Mutating a nanobody against a bacterial deaminase-reductase domain protein

The target was a Bacteroidota protein containing a bacterial bifunctional deaminase-reductase C-terminal domain, and the sequence used may cover only one domain. The binding site was made of helices, neighbouring loops and a little of one strand.

Target sequence: MRKLKIQMNILLDNKWDSGMSDFSIDNLNNVDCILHGRKTGEGFIPYWTEVANNSNDGEQKLGKCFSEIPNVIFSNTLIESKWKNTTIIGGDIAEAISALKNKVGKDIIVYGGDSFVSSLIQHDLIDEYYVLVNPAALGNGQQTFNPIKNDSALKLVTSKPFACGTVLLYYTK

Starting nanobody sequence: QVQLVETGGGLVQPGGSLRLSCTASGFTLSDDVITWYRQAPGKQRELVAVIMSGDSYINYTDSVRGRFTISRDNTKNMVYLQMNSLKPEDTAVYYCNVYSSDSWGQGTQVTVSS

Every structure and effect on binding described here was computed, so each is a plausible estimate and none is a measurement. Residues are numbered sequentially along each chain, without an antibody numbering scheme.

In the starting model, the nanobody's CDR1 lay against target Lys39, Gly43 and Tyr47. CDR2 reached target Asn9 and the aromatic residues Trp16, Tyr47 and Trp48, while Tyr99 of CDR3 rested along the target helix from Gly43 to Glu50. Each variant was made from the best design so far, called the working design, and compared with it.

For the S30D variant, predicted affinity for the target rose relative to the starting design. Ser30 in CDR1 had no consistent partner, whereas Asp30 hydrogen-bonded through its backbone to target Lys39. Binder Asp31 also settled against target Gly113, and binder Phe27 left Lys39. Since the new bond did not use the side chain, the benefit may have come from a repositioned loop. S30D was carried forward.

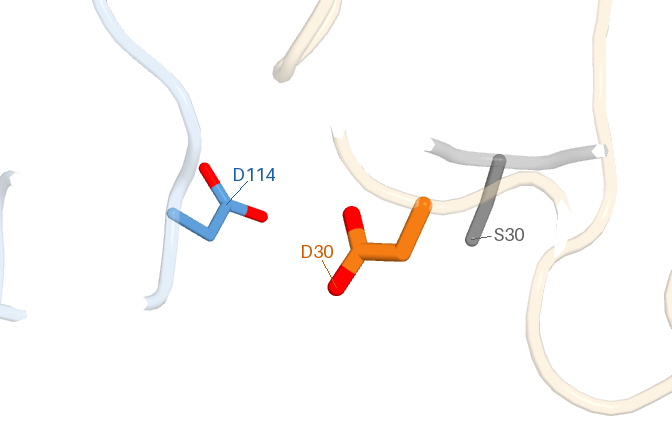
S30D near target Asp114, with the old side chain in gray, the new one in orange and the target in blue. Dashes in these pictures mark polar contacts in a single prediction; some don't hold up in repeat predictions, and the text doesn't count them.

As for S56D, the binder ended up binding far worse in the prediction. Ser56 in CDR2 had made a backbone hydrogen bond to target Asn9, but Asp56 only grazed target Asn9 and Gly113. A carboxylate is costly to draw out of water without a partner, which may have compounded the loss of the bond. Ser56 stayed.

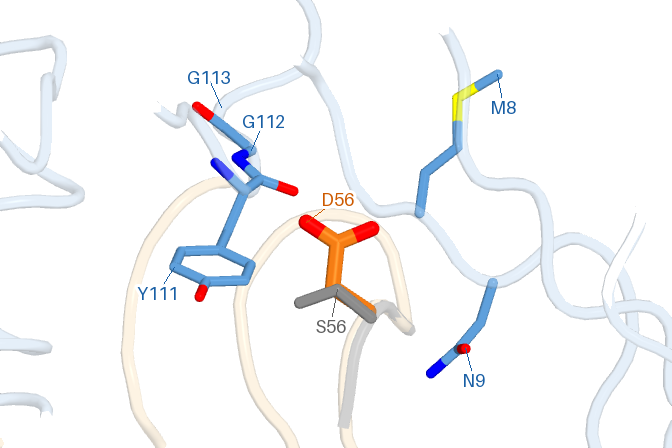
S56D with target Met8, Asn9 and Tyr111 to Gly113.

With V33N, binding was expected to decrease sharply relative to the working design. Val33 in CDR1 had rested on target Gly43 and Tyr47. Asn33 kept the first contact and hydrogen-bonded to the backbone of target Lys39, but let go of Tyr47, while binder Thr28 and Asp31 lost backbone hydrogen bonds to the target. A polar amide probably suited this nonpolar patch poorly, and valine was retained.

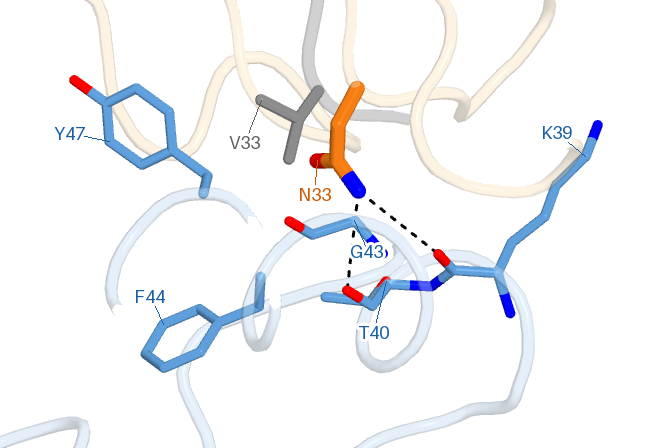
V33N with target Lys39, Thr40, Gly43, Phe44 and Tyr47.

For the D31Y variant, the computed affinity declined. Asp31 in CDR1 had touched target Lys39 and Gly113 and hydrogen-bonded with target Thr40, Ser115 and the backbone of Asp114. Tyr31 made no lasting contact at all, suggesting that its large ring could not be accommodated there. The mutation was dropped.

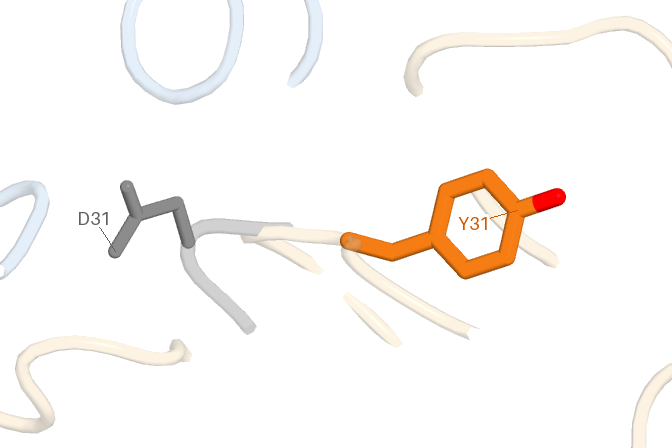
D31Y, with the old binder laid onto the new pose and no target residue near enough to draw.

For the variant combining V33F and N59S, predicted affinity fell. Phe33 added target Phe44 to the valine's contacts, but binder Met52 moved from target Tyr47 and Trp48 to Thr40 and Tyr111. Position 59 in CDR2 only brushed the target with either side chain. The new ring may have crowded Met52, although neither mutation was tested alone. Both were discarded.

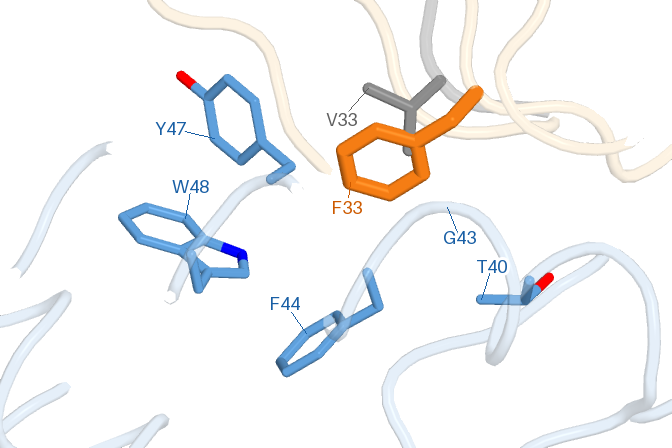
V33F with target Thr40, Gly43, Phe44, Tyr47 and Trp48.

As for D55M, the binder was predicted to bind better. Asp55 in CDR2 had hardly engaged the target. Met55 nestled among target Trp16, Phe44, Trp48, Phe66 and Tyr111, and as the pose shifted it took over the backbone hydrogen bond to target Asn9 from binder Ser56. A flexible, nonpolar side chain plausibly suited this aromatic pocket better than a short, charged one. D55M joined S30D in the working design.

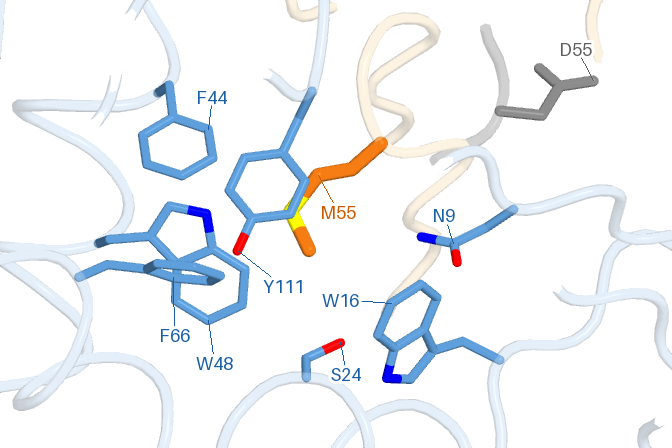
D55M among target Asn9, Trp16, Phe44, Trp48, Phe66 and Tyr111, with the old binder laid onto the new pose.

Once G54N was introduced, binding was expected to stay level with the working design. Both residues at this CDR2 position merely skimmed the target loop around Tyr111 and Gly112. Elsewhere, binder Thr28 gained a hydrogen bond while binder Asp31 lost some of its own. The amide seemed to find little to do, and Gly54 remained.

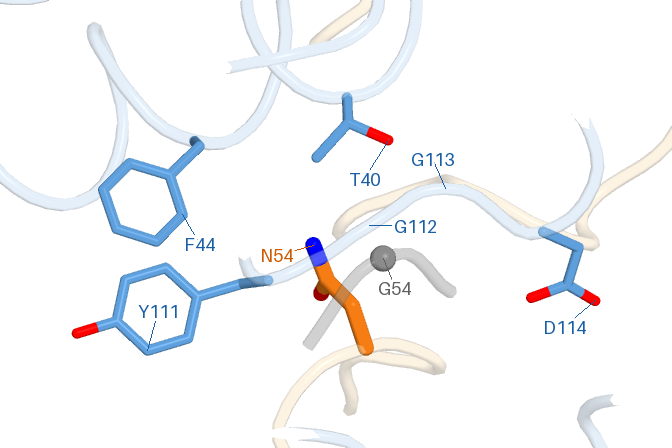
G54N with target Thr40, Phe44 and Tyr111 to Asp114.

For the Y57P variant, the modelled affinity declined. Tyr57 in CDR2 had lain against target Trp16, Tyr47 and Trp48. Pro57 kept both tryptophans and reached target Phe66, but lost Tyr47. Proline lacks a broad aromatic face and also constrains the backbone, and either could have mattered. Tyr57 was kept.

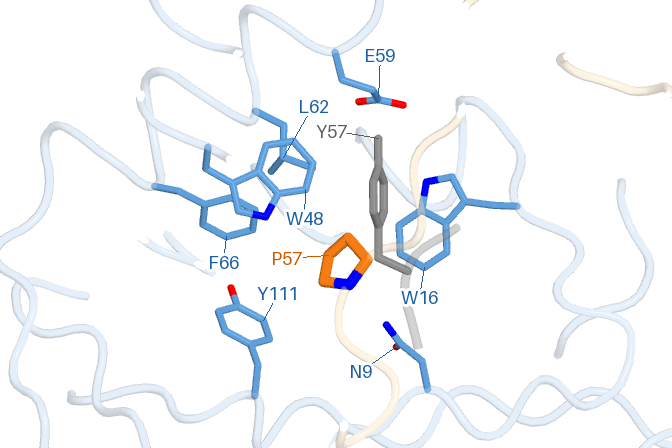
Y57P with target Trp16, Trp48, Phe66 and their neighbours.

For the variant carrying D31E and M55G, predicted affinity fell relative to the working design. Glu31 preserved much of the aspartate's network. Gly55 still hydrogen-bonded to target Asn9 but gave up all of the methionine's aromatic contacts, and the pose shifted. Vacating the pocket was the likelier cause, though the paired mutations left that unproven. Neither was adopted.

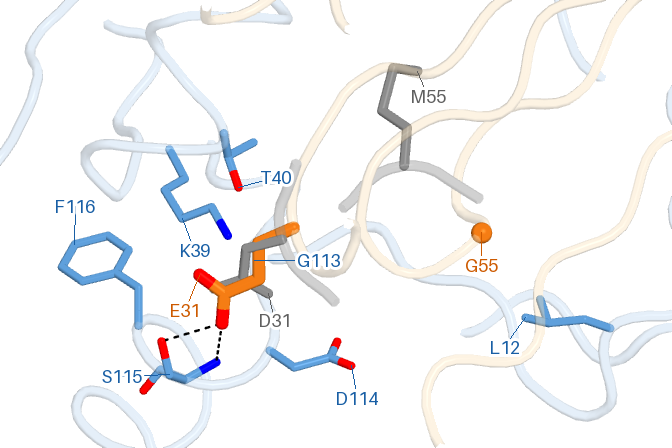
The D31E and M55G variant with target Lys39, Thr40 and Gly113 to Phe116.

As for S56Y, the modelled binder ended up binding about as well as before. Ser56 had by now come to touch target Asn9 and Leu11 and to hydrogen-bond with the Asn9 backbone. Tyr56 stayed against Asn9 and bonded to target Asp114 instead. This looked like an even trade between neutral hydroxyl-bearing residues, and serine stayed.

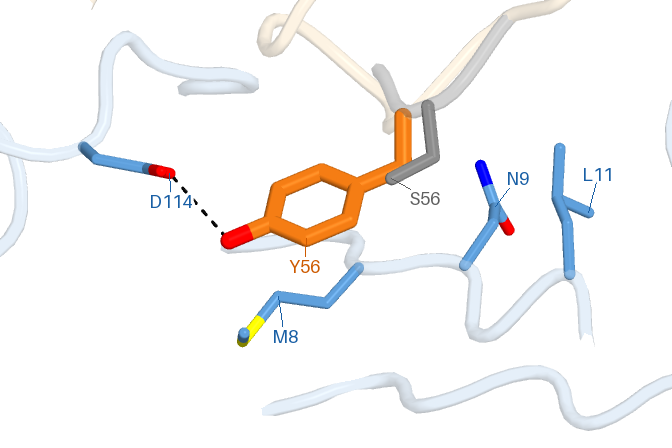
S56Y with target Met8, Asn9, Leu11 and Asp114.

With M55D and Y99R together, binding was expected to stay level. Returning to Asp55 removed the methionine's contacts in the aromatic pocket. In CDR3, Arg99 lay on the same helix as the tyrosine had, adding a salt bridge to target Glu50 and a hydrogen bond to the backbone of target Pro46. These gains may have offset the loss, but arginine was never tried alone. The working design was unchanged.

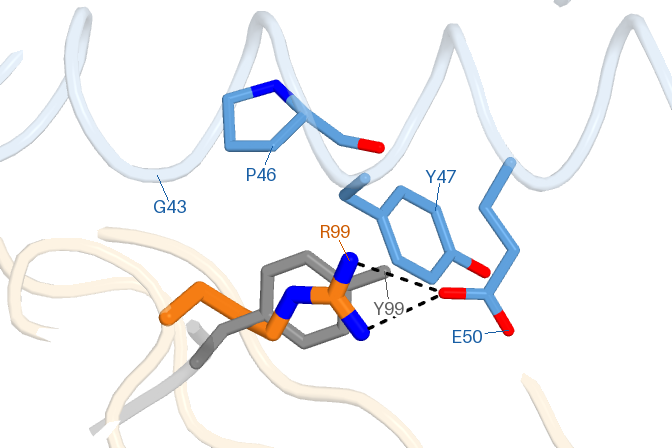
Y99R with target Gly43, Pro46, Tyr47 and Glu50.

For the variant with D31P and Y57F, the computed affinity held steady. Pro31 remained against target Lys39 and Gly113 without any of the aspartate's hydrogen bonds, and it removed a negative charge from beside target Asp114, which perhaps compensated. Phe57 kept the tyrosine's aromatic partners and added target Glu59, suggesting that the hydroxyl was dispensable. The pair was not carried forward.

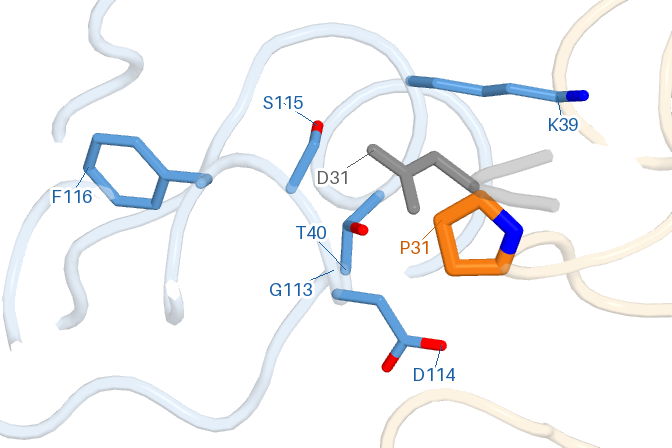
D31P with target Lys39, Thr40 and Gly113 to Phe116.

For the S53E variant, predicted affinity stayed level with the working design. Ser53 in CDR2 had made only glancing contact with target Asp114. Glu53 placed a like charge near that residue with no evident penalty, possibly because the long side chain remained exposed to water. Ser53 was retained.

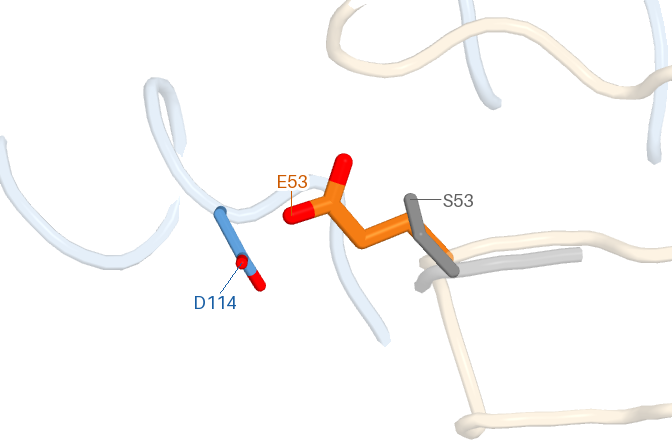
S53E beside target Asp114.

As for D32E with M52F, the binder ended up binding better in the model. Glu32 in CDR1 stayed against target Lys39 but lost the aspartate's salt bridge, while binder Thr28 gained a hydrogen bond to that lysine. Phe52 in CDR2 met target Phe44, Tyr47 and Trp48, just as the methionine had. A rigid ring may have fitted those aromatics more snugly, but the contacts did not settle which mutation helped. Both entered the working design.

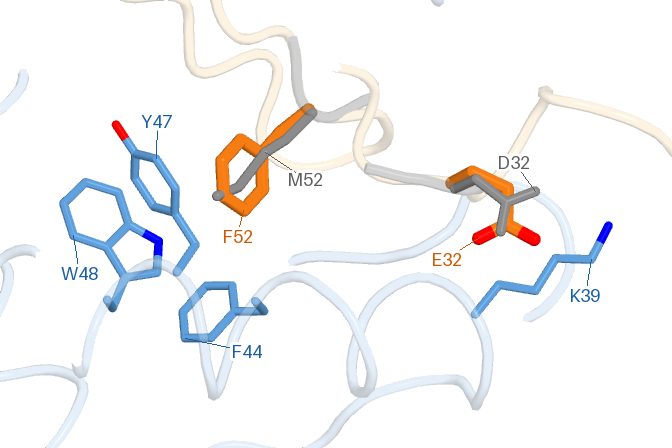
M52F and D32E with target Lys39, Phe44, Tyr47 and Trp48.

Once Y99K was introduced, binding was expected to remain about the same. Lys99 kept the tyrosine's contacts with target Pro46 and Tyr47, reached target Gly43 and formed a salt bridge with target Glu50. Surface salt bridges often do little more than repay the cost of shedding water, as may have happened here. Tyr99 stayed.

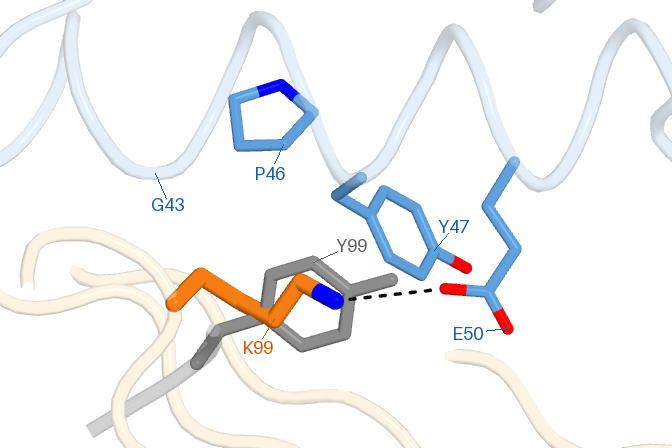
Y99K with target Gly43, Pro46, Tyr47 and Glu50.

For the variant with D31L and S100G, the predicted affinity held steady. Leu31 gave up the aspartate's hydrogen bonds and only brushed target Lys39, Thr40 and Ser115, and binder Thr28 lost its bonds to Lys39. In CDR3, Gly100 dropped the serine's faint contact with target Pro46. The contacts did not explain why so much loss cost so little, though relief of repulsion from target Asp114 may again have contributed. Neither mutation was kept.

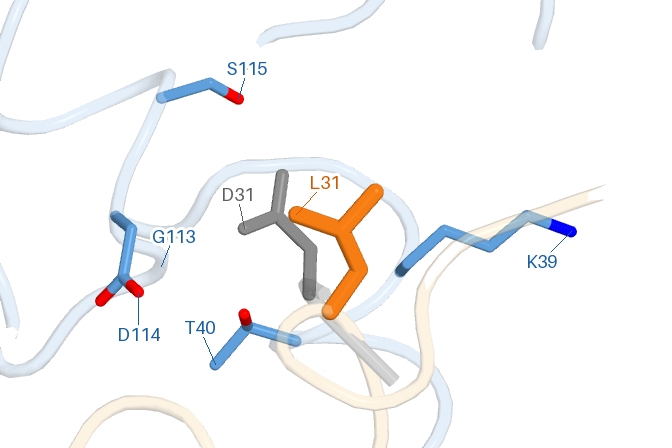
D31L with target Lys39, Thr40, Gly113, Asp114 and Ser115.

The best design overall carried S30D, D32E, M52F and D55M. It was predicted to bind far better than the starting nanobody, and its interface was modelled with confidence.

Final sequence: QVQLVETGGGLVQPGGSLRLSCTASGFTLDDEVITWYRQAPGKQRELVAVIFSGMSYINYTDSVRGRFTISRDNTKNMVYLQMNSLKPEDTAVYYCNVYSSDSWGQGTQVTVSS

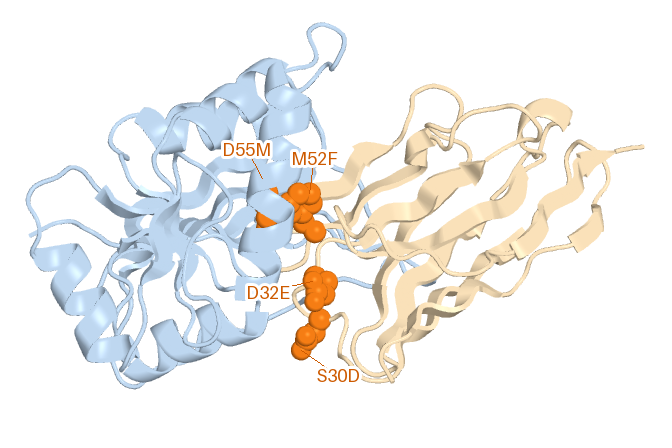
The whole final complex, with the target in pale blue, the binder in pale orange and the side chains that differ from the start as orange spheres.

Above all, the predictions favored nonpolar CDR2 side chains against the target's aromatic cluster of Trp16, Phe44, Tyr47, Trp48, Phe66 and Tyr111. On the binder, that meant methionine at 55, an aromatic ring at 57 and phenylalanine at 52, the last tested only alongside Glu32. Hydrogen bonds from binder positions 55 and 56 to target Asn9 bordered this core. In CDR1, the predictions favored Asp30 and a compact, nonpolar Val33, with the loop lying against target Lys39. Binder Asp31 was richly hydrogen-bonded yet appeared replaceable by proline or leucine in paired variants, and position 99 covered target Pro46 and Tyr47 about equally well as tyrosine or lysine.

The mutations most strongly disfavored were aspartate at binder position 56 and asparagine at 33. The predictions also argued against tyrosine at 31, proline at 57, and the combinations that put phenylalanine at 33 or glycine at 55.